Target, YukD from Virgibacillus: MAQDTHINVTMDFNNIGCGVYDLRIPTQLTVKQLLYYVTDALHITLPEHSYYAIKVTTKKLFIADDDYIVNYPVTDGDILVVQ

Starting nanobody (VHH), numbered sequentially along the chain: EVQLLESGGGEVQPGGSLRLSCAASGFTFSTYGMSWYRQAPGKQREWVSTIYDDGTMDYAESVKGRFTISRDNAKNTLYLQMSSLRAEDTAVYYCAAIKKIAPGIYLRPGGRGGYWGQGTLVTVKP

Modelled complex:
């Protein structure tokens, strides 16, 4: 259930060789906002010319960059693979 | 330099209680989340509990209702009150710092760049 304001997730950047990070994130963020804050803080450079999305592999979900995490059933322990 | 020093470990009988402390320095304590982890002999280090800078607390299922995490920002100290201790709670307990990387976003230890203390041994004896 997406009742919590924050969730504990794993963000996986291995598609671009930048590793895996355990994060607590607010759910009132778009994917674009989440990626902006996390990549800026961790000094990760995302490839140009990409529309970004996340794949929640633990639940077979795709969330587009302009959509909010809270609109989907993302919960503690989910793995968010950056596309 | 970040330094974390755990204390308060010792021997205790089943059903007993113990309070762990972690003295922190080298960073602005009040802006970090803080966690306890533990490692039993022959096992992987496991997460126990976290308290965030906003006071939000989270616990592993195995310790819910028995352990209480707290912090004193004025003393730069993290605490773990352990009650109803069991043999399976025997472990070295580690303090860890959780970096706030943006408003509401925290990098939890267990990945790259974690800060850990040296640990304090808790032994629950029959």
């Amino acid at each position: 259930m997406a009742q919590d304001t924050h969730i504990n997730v794993t963000m996986d950047f291995n598609n671009i060789g930048c590793g895996v990070y355990d994060l607590r994130i607010p759910t009132q963020l778009t994917v674009k906002q989440l990626l902006y804050y996390v990549t800026d803080a961790l000094h990760i450079t995302l490839p140009e010319h990409s529309y970004y999305a996340i794949k929640v592999t633990t639940k077979k979900l795709f969330i587009a960059d302009d959509d909010y995490i809270v609109n989907y059933p993302v919960t503690d322990g989910d793995i968010l693979v950056v596309q | 330099e970040v330094q974390l020093l755990e204390s308060g470990g010792g021997e205790v009988q089943p059903g007993g209680s113990l309070r762990l402390s972690c003295a922190a320095s080298g960073f602005t304590f009040s802006t970090y989340g803080m966690s306890w982890y533990r490692q039993a002999p022959g096992k992987q280090r496991e997460w126990v509990s976290t308290i965030y800078d906003d006071g939000t607390m989270d616990y592993a299922e195995s310790v819910k209702g028995r352990f209480t995490i707290s912090r004193d920002n004025a003393k730069n100290t993290l605490y773990l009150q352990m009650s109803s201790l069991r043999a399976e709670d025997t472990a070295v307990y580690y303090c860890a710092a959780i970096k706030k990387i943006a408003p509401g976003i925290y990098l939890r230890p267990g990945g790259r760049g974690g800060y850990w203390g040296q640990g304090t041994l808790v032994t629950v004896k029959p």

Nothing here has been measured: the structures and all effects on binding are computational predictions.

## Y106V

The starting design serves as the first template, and replacing its CDR3 residue Y106 with valine is predicted to be very harmful. In the template, Y106 lies against target R24, and the backbones of the two residues are hydrogen bonded. The variant cannot be placed reliably on the target, so its contacts are unknown. One plausible reading is that the broad tyrosine ring offers the long arginine side chain a surface that a short, branched valine cannot supply.

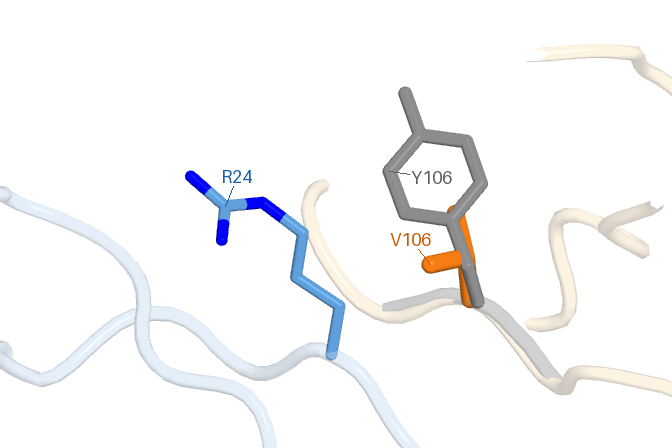
Y106V beside target R24, with the old side chain in gray, the new one in orange and the target in blue. In every panel, a dashed line is a polar contact in that particular model; the text counts only contacts that most of the models share.

## I105R

The predicted effect of I105R, also in CDR3, is strongly negative. The template's isoleucine rests on a largely nonpolar patch formed by target P26 and the helical residues Y37 and V38. No dependable binding geometry emerges for the arginine variant, but a long, charged side chain would probably lose favorable contact with water here and gain little in return.

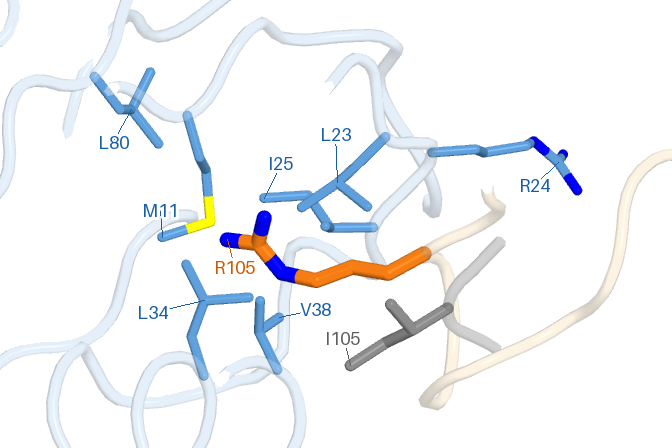
I105R, with the variant laid onto the template's pose, among target M11, L23, R24, I25, L34, V38 and L80.

## I105L

I105L is predicted to be harmful. Leucine has the size and hydrophobic character of isoleucine but branches one carbon farther from the backbone. The modelled complex is too uncertain to show whether it still reaches target P26, Y37 and V38. The outcome suggests that this position depends on side-chain shape as well as on hydrophobicity.

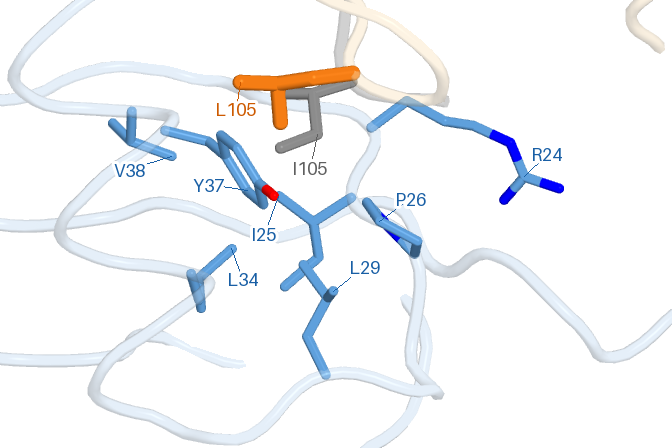
I105L near target R24, I25, P26, L29, L34, Y37 and V38.

## I101L

Making the same exchange elsewhere in CDR3, as I101L, is predicted to be harmless, with essentially no change from the template. Leucine contacts the target's helical residues A41 and L42 just as isoleucine does, although binder I105 loses its contact with target V38. This nonpolar surface appears to accept either branching pattern. With no advantage to the substitution, the template keeps I101.

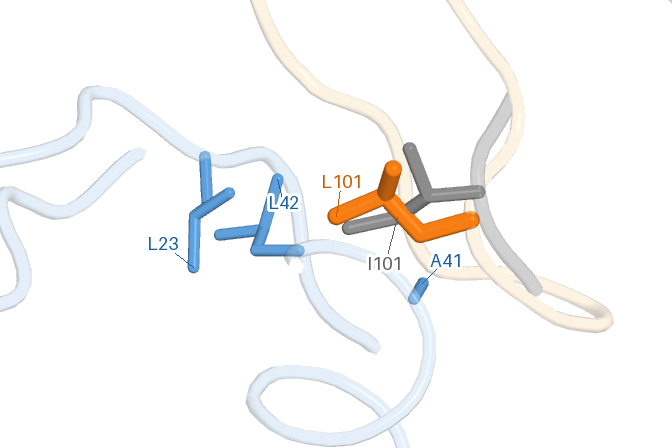
I101L alongside target L23, A41 and L42.

## I105T

For I105T, the predicted effect is negative and large. Threonine branches close to the backbone, as isoleucine does, but it is shorter and carries a hydroxyl group. The variant has no trustworthy placement to compare with the template. A reasonable inference is that branching alone is insufficient, and that the patch at target P26, Y37 and V38 also needs the nonpolar bulk of isoleucine.

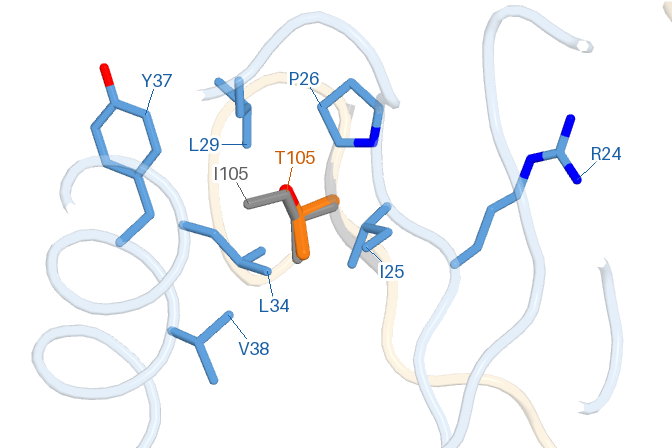
I105T shown with target R24, I25, P26, L29, L34, Y37 and V38.

## G110R

G110R, in CDR3, is predicted to be helpful. The template's glycine only grazes target D22, whereas arginine lies along the strand residues V20 and D22 and forms a salt bridge with the aspartate. Its chemistry suits this surface, since the aliphatic stem can cover a valine while the positive tip meets a carboxylate. These gains seem to outweigh the loss of packing between binder R112 and target Y21. The variant becomes the new template.

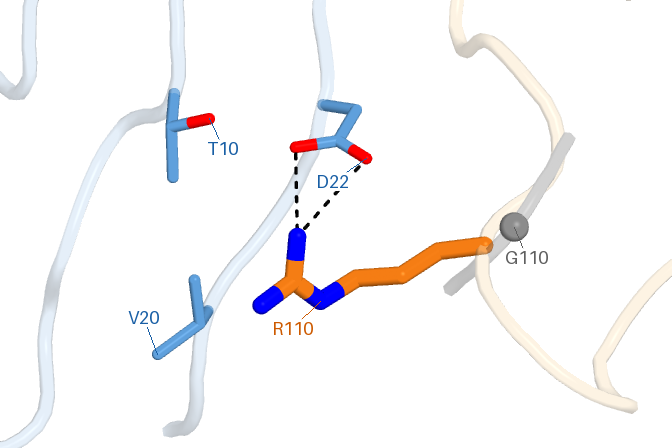
G110R opposite target T10, V20 and D22.

## R108Y

Added to the template carrying R110, R108Y has a positive predicted effect. In that template, the CDR3 arginine at 108 contacts target N8, D22 and L23 and hydrogen bonds to the backbone of V9 and L23, while its own backbone pairs with that of D22. Tyrosine retains only the backbone pairing and the packing against D22.

The contacts therefore do not explain the improvement. A relatively rigid ring may cost less to hold in place than a flexible arginine, but this is conjecture. The substitution is carried forward, making G110R+R108Y the template.

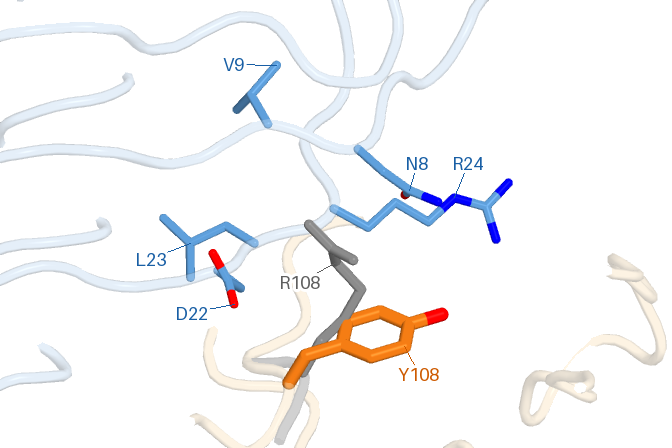
R108Y next to target N8, V9, D22, L23 and R24.

## G104N

Introducing asparagine into CDR3 with G104N is predicted to be harmful. G104 sits at the edge of contact with target H6, R24, I25 and P26, and the new side chain settles against P26. Added contact thus brings no net benefit. Glycine can adopt backbone angles that are costly for other residues, and the loop may rely on that freedom, or on the absence of a side chain, to position the neighboring I105 and Y106.

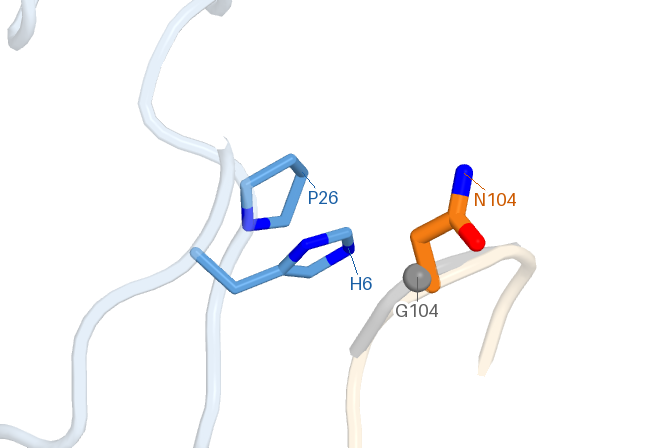
G104N with target H6 and P26.

## I105Y

The predicted effect of I105Y is negative. In the current template, I105 contacts target I25, P26 and V38. Tyrosine keeps all of these and also reaches Y37, so lost contacts cannot account for the result. As with leucine, the likely difficulty is shape: a flat ring with a polar tip may touch more of the patch while fitting it less closely. I105 is retained.

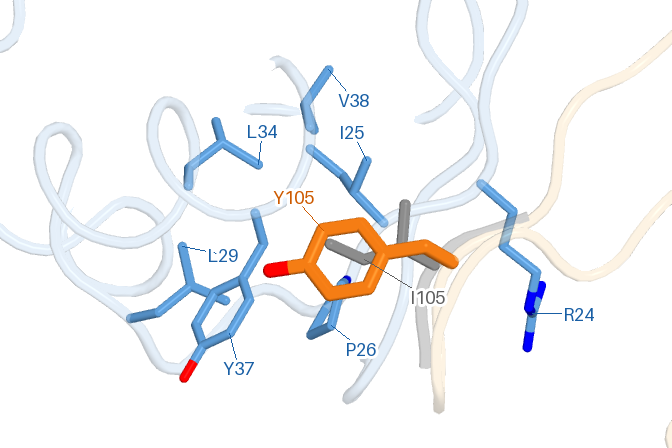
I105Y amid target R24, I25, P26, L29, L34, Y37 and V38.

## G104W

G104W is predicted to be severely harmful. Where glycine only brushes the target, tryptophan presses against H6 and P26. Aromatic rings often pair well with histidine and proline, but any such benefit is apparently outweighed here. Taken with the asparagine variant, this suggests that the loop accommodates a side chain poorly at this point, especially a very large one.

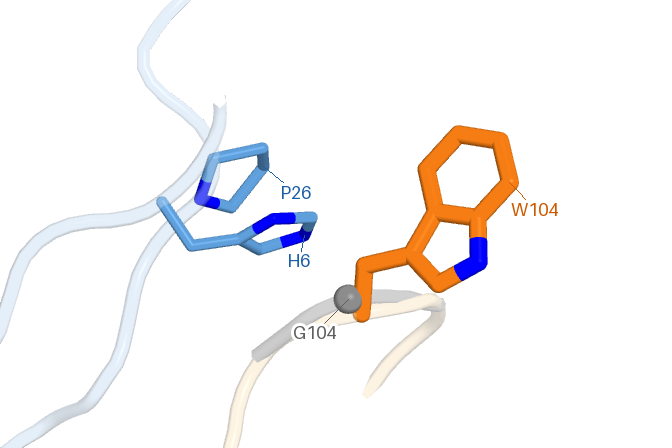
G104W beside target H6 and P26.

## Y106D

With Y106D, the predicted effect is strongly negative. Aspartate preserves the backbone hydrogen bond to target R24 but no longer packs against that residue, and binder Y52 loses its R24 contact too. Binder Y108 gains a hydrogen bond to target N8 and contacts with L23 and R24, which evidently do not compensate.

An acidic residue near an arginine might be expected to form a salt bridge, yet none appears. Both the valine and the aspartate results are consistent with R24 favoring an aromatic face at binder position 106.

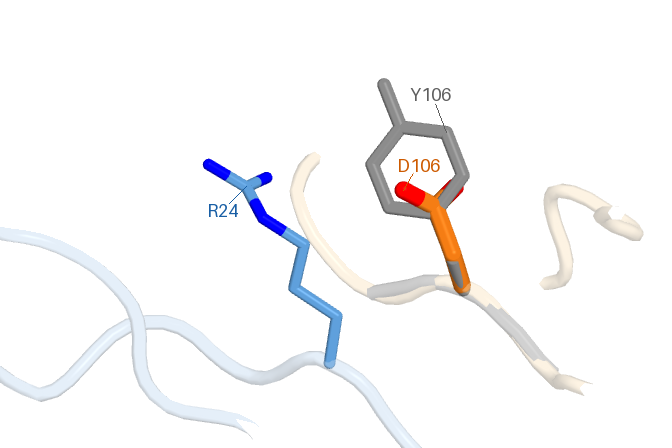
Y106D facing target R24.

## Y52W

In CDR2, Y52W is predicted to be harmful. Both tyrosine and tryptophan lie against target R24, so the visible differences arise elsewhere. Binder Y108 gains a hydrogen bond to target N8 and packing with N8 and L23, while binder R110 loses contact with target V20. The larger ring may shift how CDR3 sits along the target strand, although these mixed changes identify no single cause. The template keeps Y52.

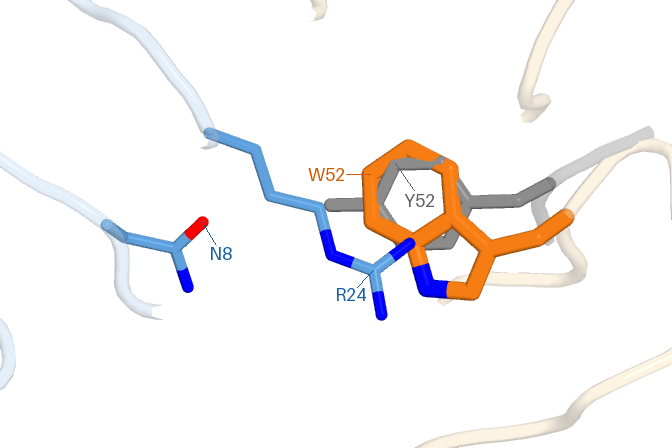
Y52W near target N8 and R24.

## Y108H

Y108H carries a large negative predicted effect. Histidine maintains both the backbone hydrogen bond and the packing that tyrosine makes with target D22, and binder D58 gains a hydrogen bond to target N8. Nothing in these contacts explains the decline. The smaller, more polar ring may cover the strand less effectively, and aromatic character alone does not appear to be enough at this position.

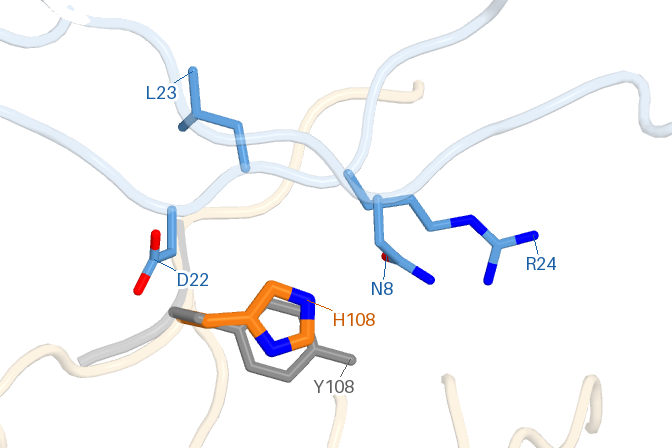
Y108H with target N8, D22, L23 and R24.

## G104F

Phenylalanine in place of glycine, G104F, is predicted to be harmful. The ring rests on target P26, replacing the glycine's glancing approach to H6, R24, I25 and P26. Asparagine, tryptophan and phenylalanine all reach this proline, and all fare worse than glycine. Because they differ widely in polarity, the shared penalty more likely arises from crowding or from restricting the loop's backbone.

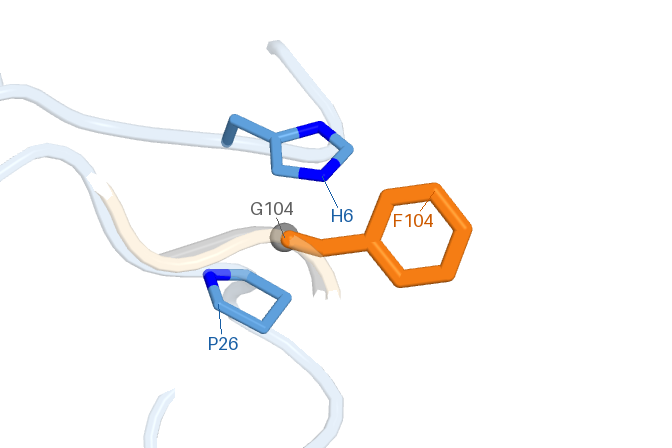
G104F alongside target H6 and P26.

## I105W

The predicted effect of I105W is sharply negative. The template's isoleucine fits against target I25, P26 and V38, whereas the tryptophan variant yields no credible arrangement of the complex. Its fused rings are probably too bulky for the site. This agrees with the other substitutions at 105, none of which matches isoleucine, whether smaller, larger or of equal size.

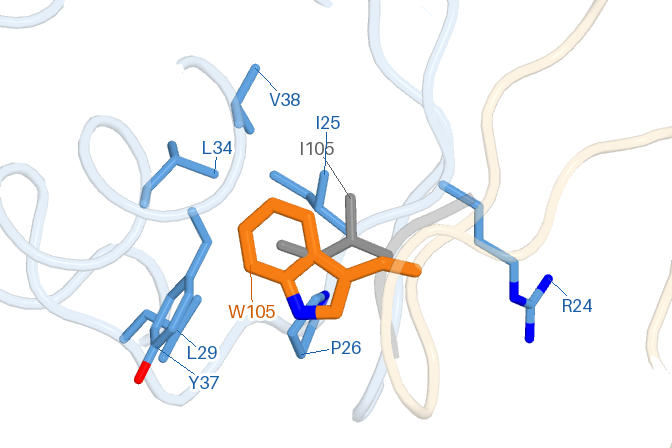
I105W shown among target R24, I25, P26, L29, L34, Y37 and V38.

## D58W

D58W, in CDR2, is predicted to be very harmful. Aspartate makes only marginal contact with target N8, and tryptophan makes similarly marginal contact with target R24. Such slight interactions leave the size of the effect unexplained. Exchanging a small acidic residue for a large hydrophobic one could disturb CDR2 or remove a favorable charge in the vicinity of R24. The template remains unchanged.

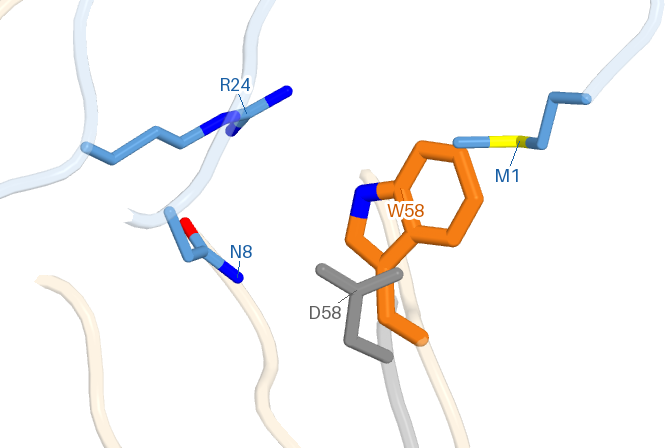
D58W with target M1, N8 and R24.

## The resulting design

The best design of the series is G110R+R108Y. It is predicted to be a large improvement on the starting nanobody, and its modelled interface carries moderate confidence.

Final sequence: EVQLLESGGGEVQPGGSLRLSCAASGFTFSTYGMSWYRQAPGKQREWVSTIYDDGTMDYAESVKGRFTISRDNAKNTLYLQMSSLRAEDTAVYYCAAIKKIAPGIYLYPRGRGGYWGQGTLVTVKP

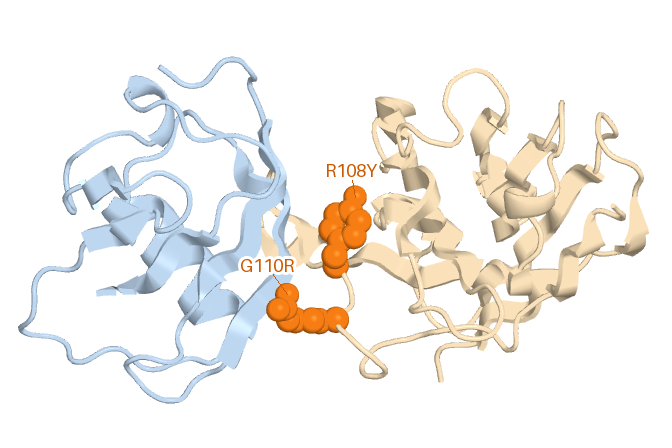
The whole final complex, with YukD in pale blue, the nanobody in pale orange and the substituted side chains Y108 and R110 as orange spheres.

## What the predictions favor

Against YukD, the predictions favor a CDR3 that runs along the target strand from V20 to P26 and also reaches the nearby helix. Backbone hydrogen bonds join binder Y106 to target R24 and binder Y108 to target D22, while binder L107, which is not varied here, lies between them against target Y21 and L23. Tyrosine is preferred to valine or aspartate at 106, and to arginine or histidine at 108. At 110, arginine supplies both a nonpolar stem for target V20 and a positive charge for target D22. From CDR2, Y52 helps to cover target R24 and serves better than tryptophan.

On the helical side, the predictions favor aliphatic side chains. Binder position 101 accepts isoleucine or leucine against target A41 and L42. Position 105, facing target I25, P26 and V38, is more selective, with isoleucine preferred to its isomer and to the polar, charged and aromatic alternatives tried.

The changes to avoid are adding a side chain at binder G104, removing the ring at 106, and placing tryptophan at 52, 58 or 105. Extra contact alone is a poor guide on this surface, where several larger side chains touch more of the target and are nonetheless predicted to weaken binding.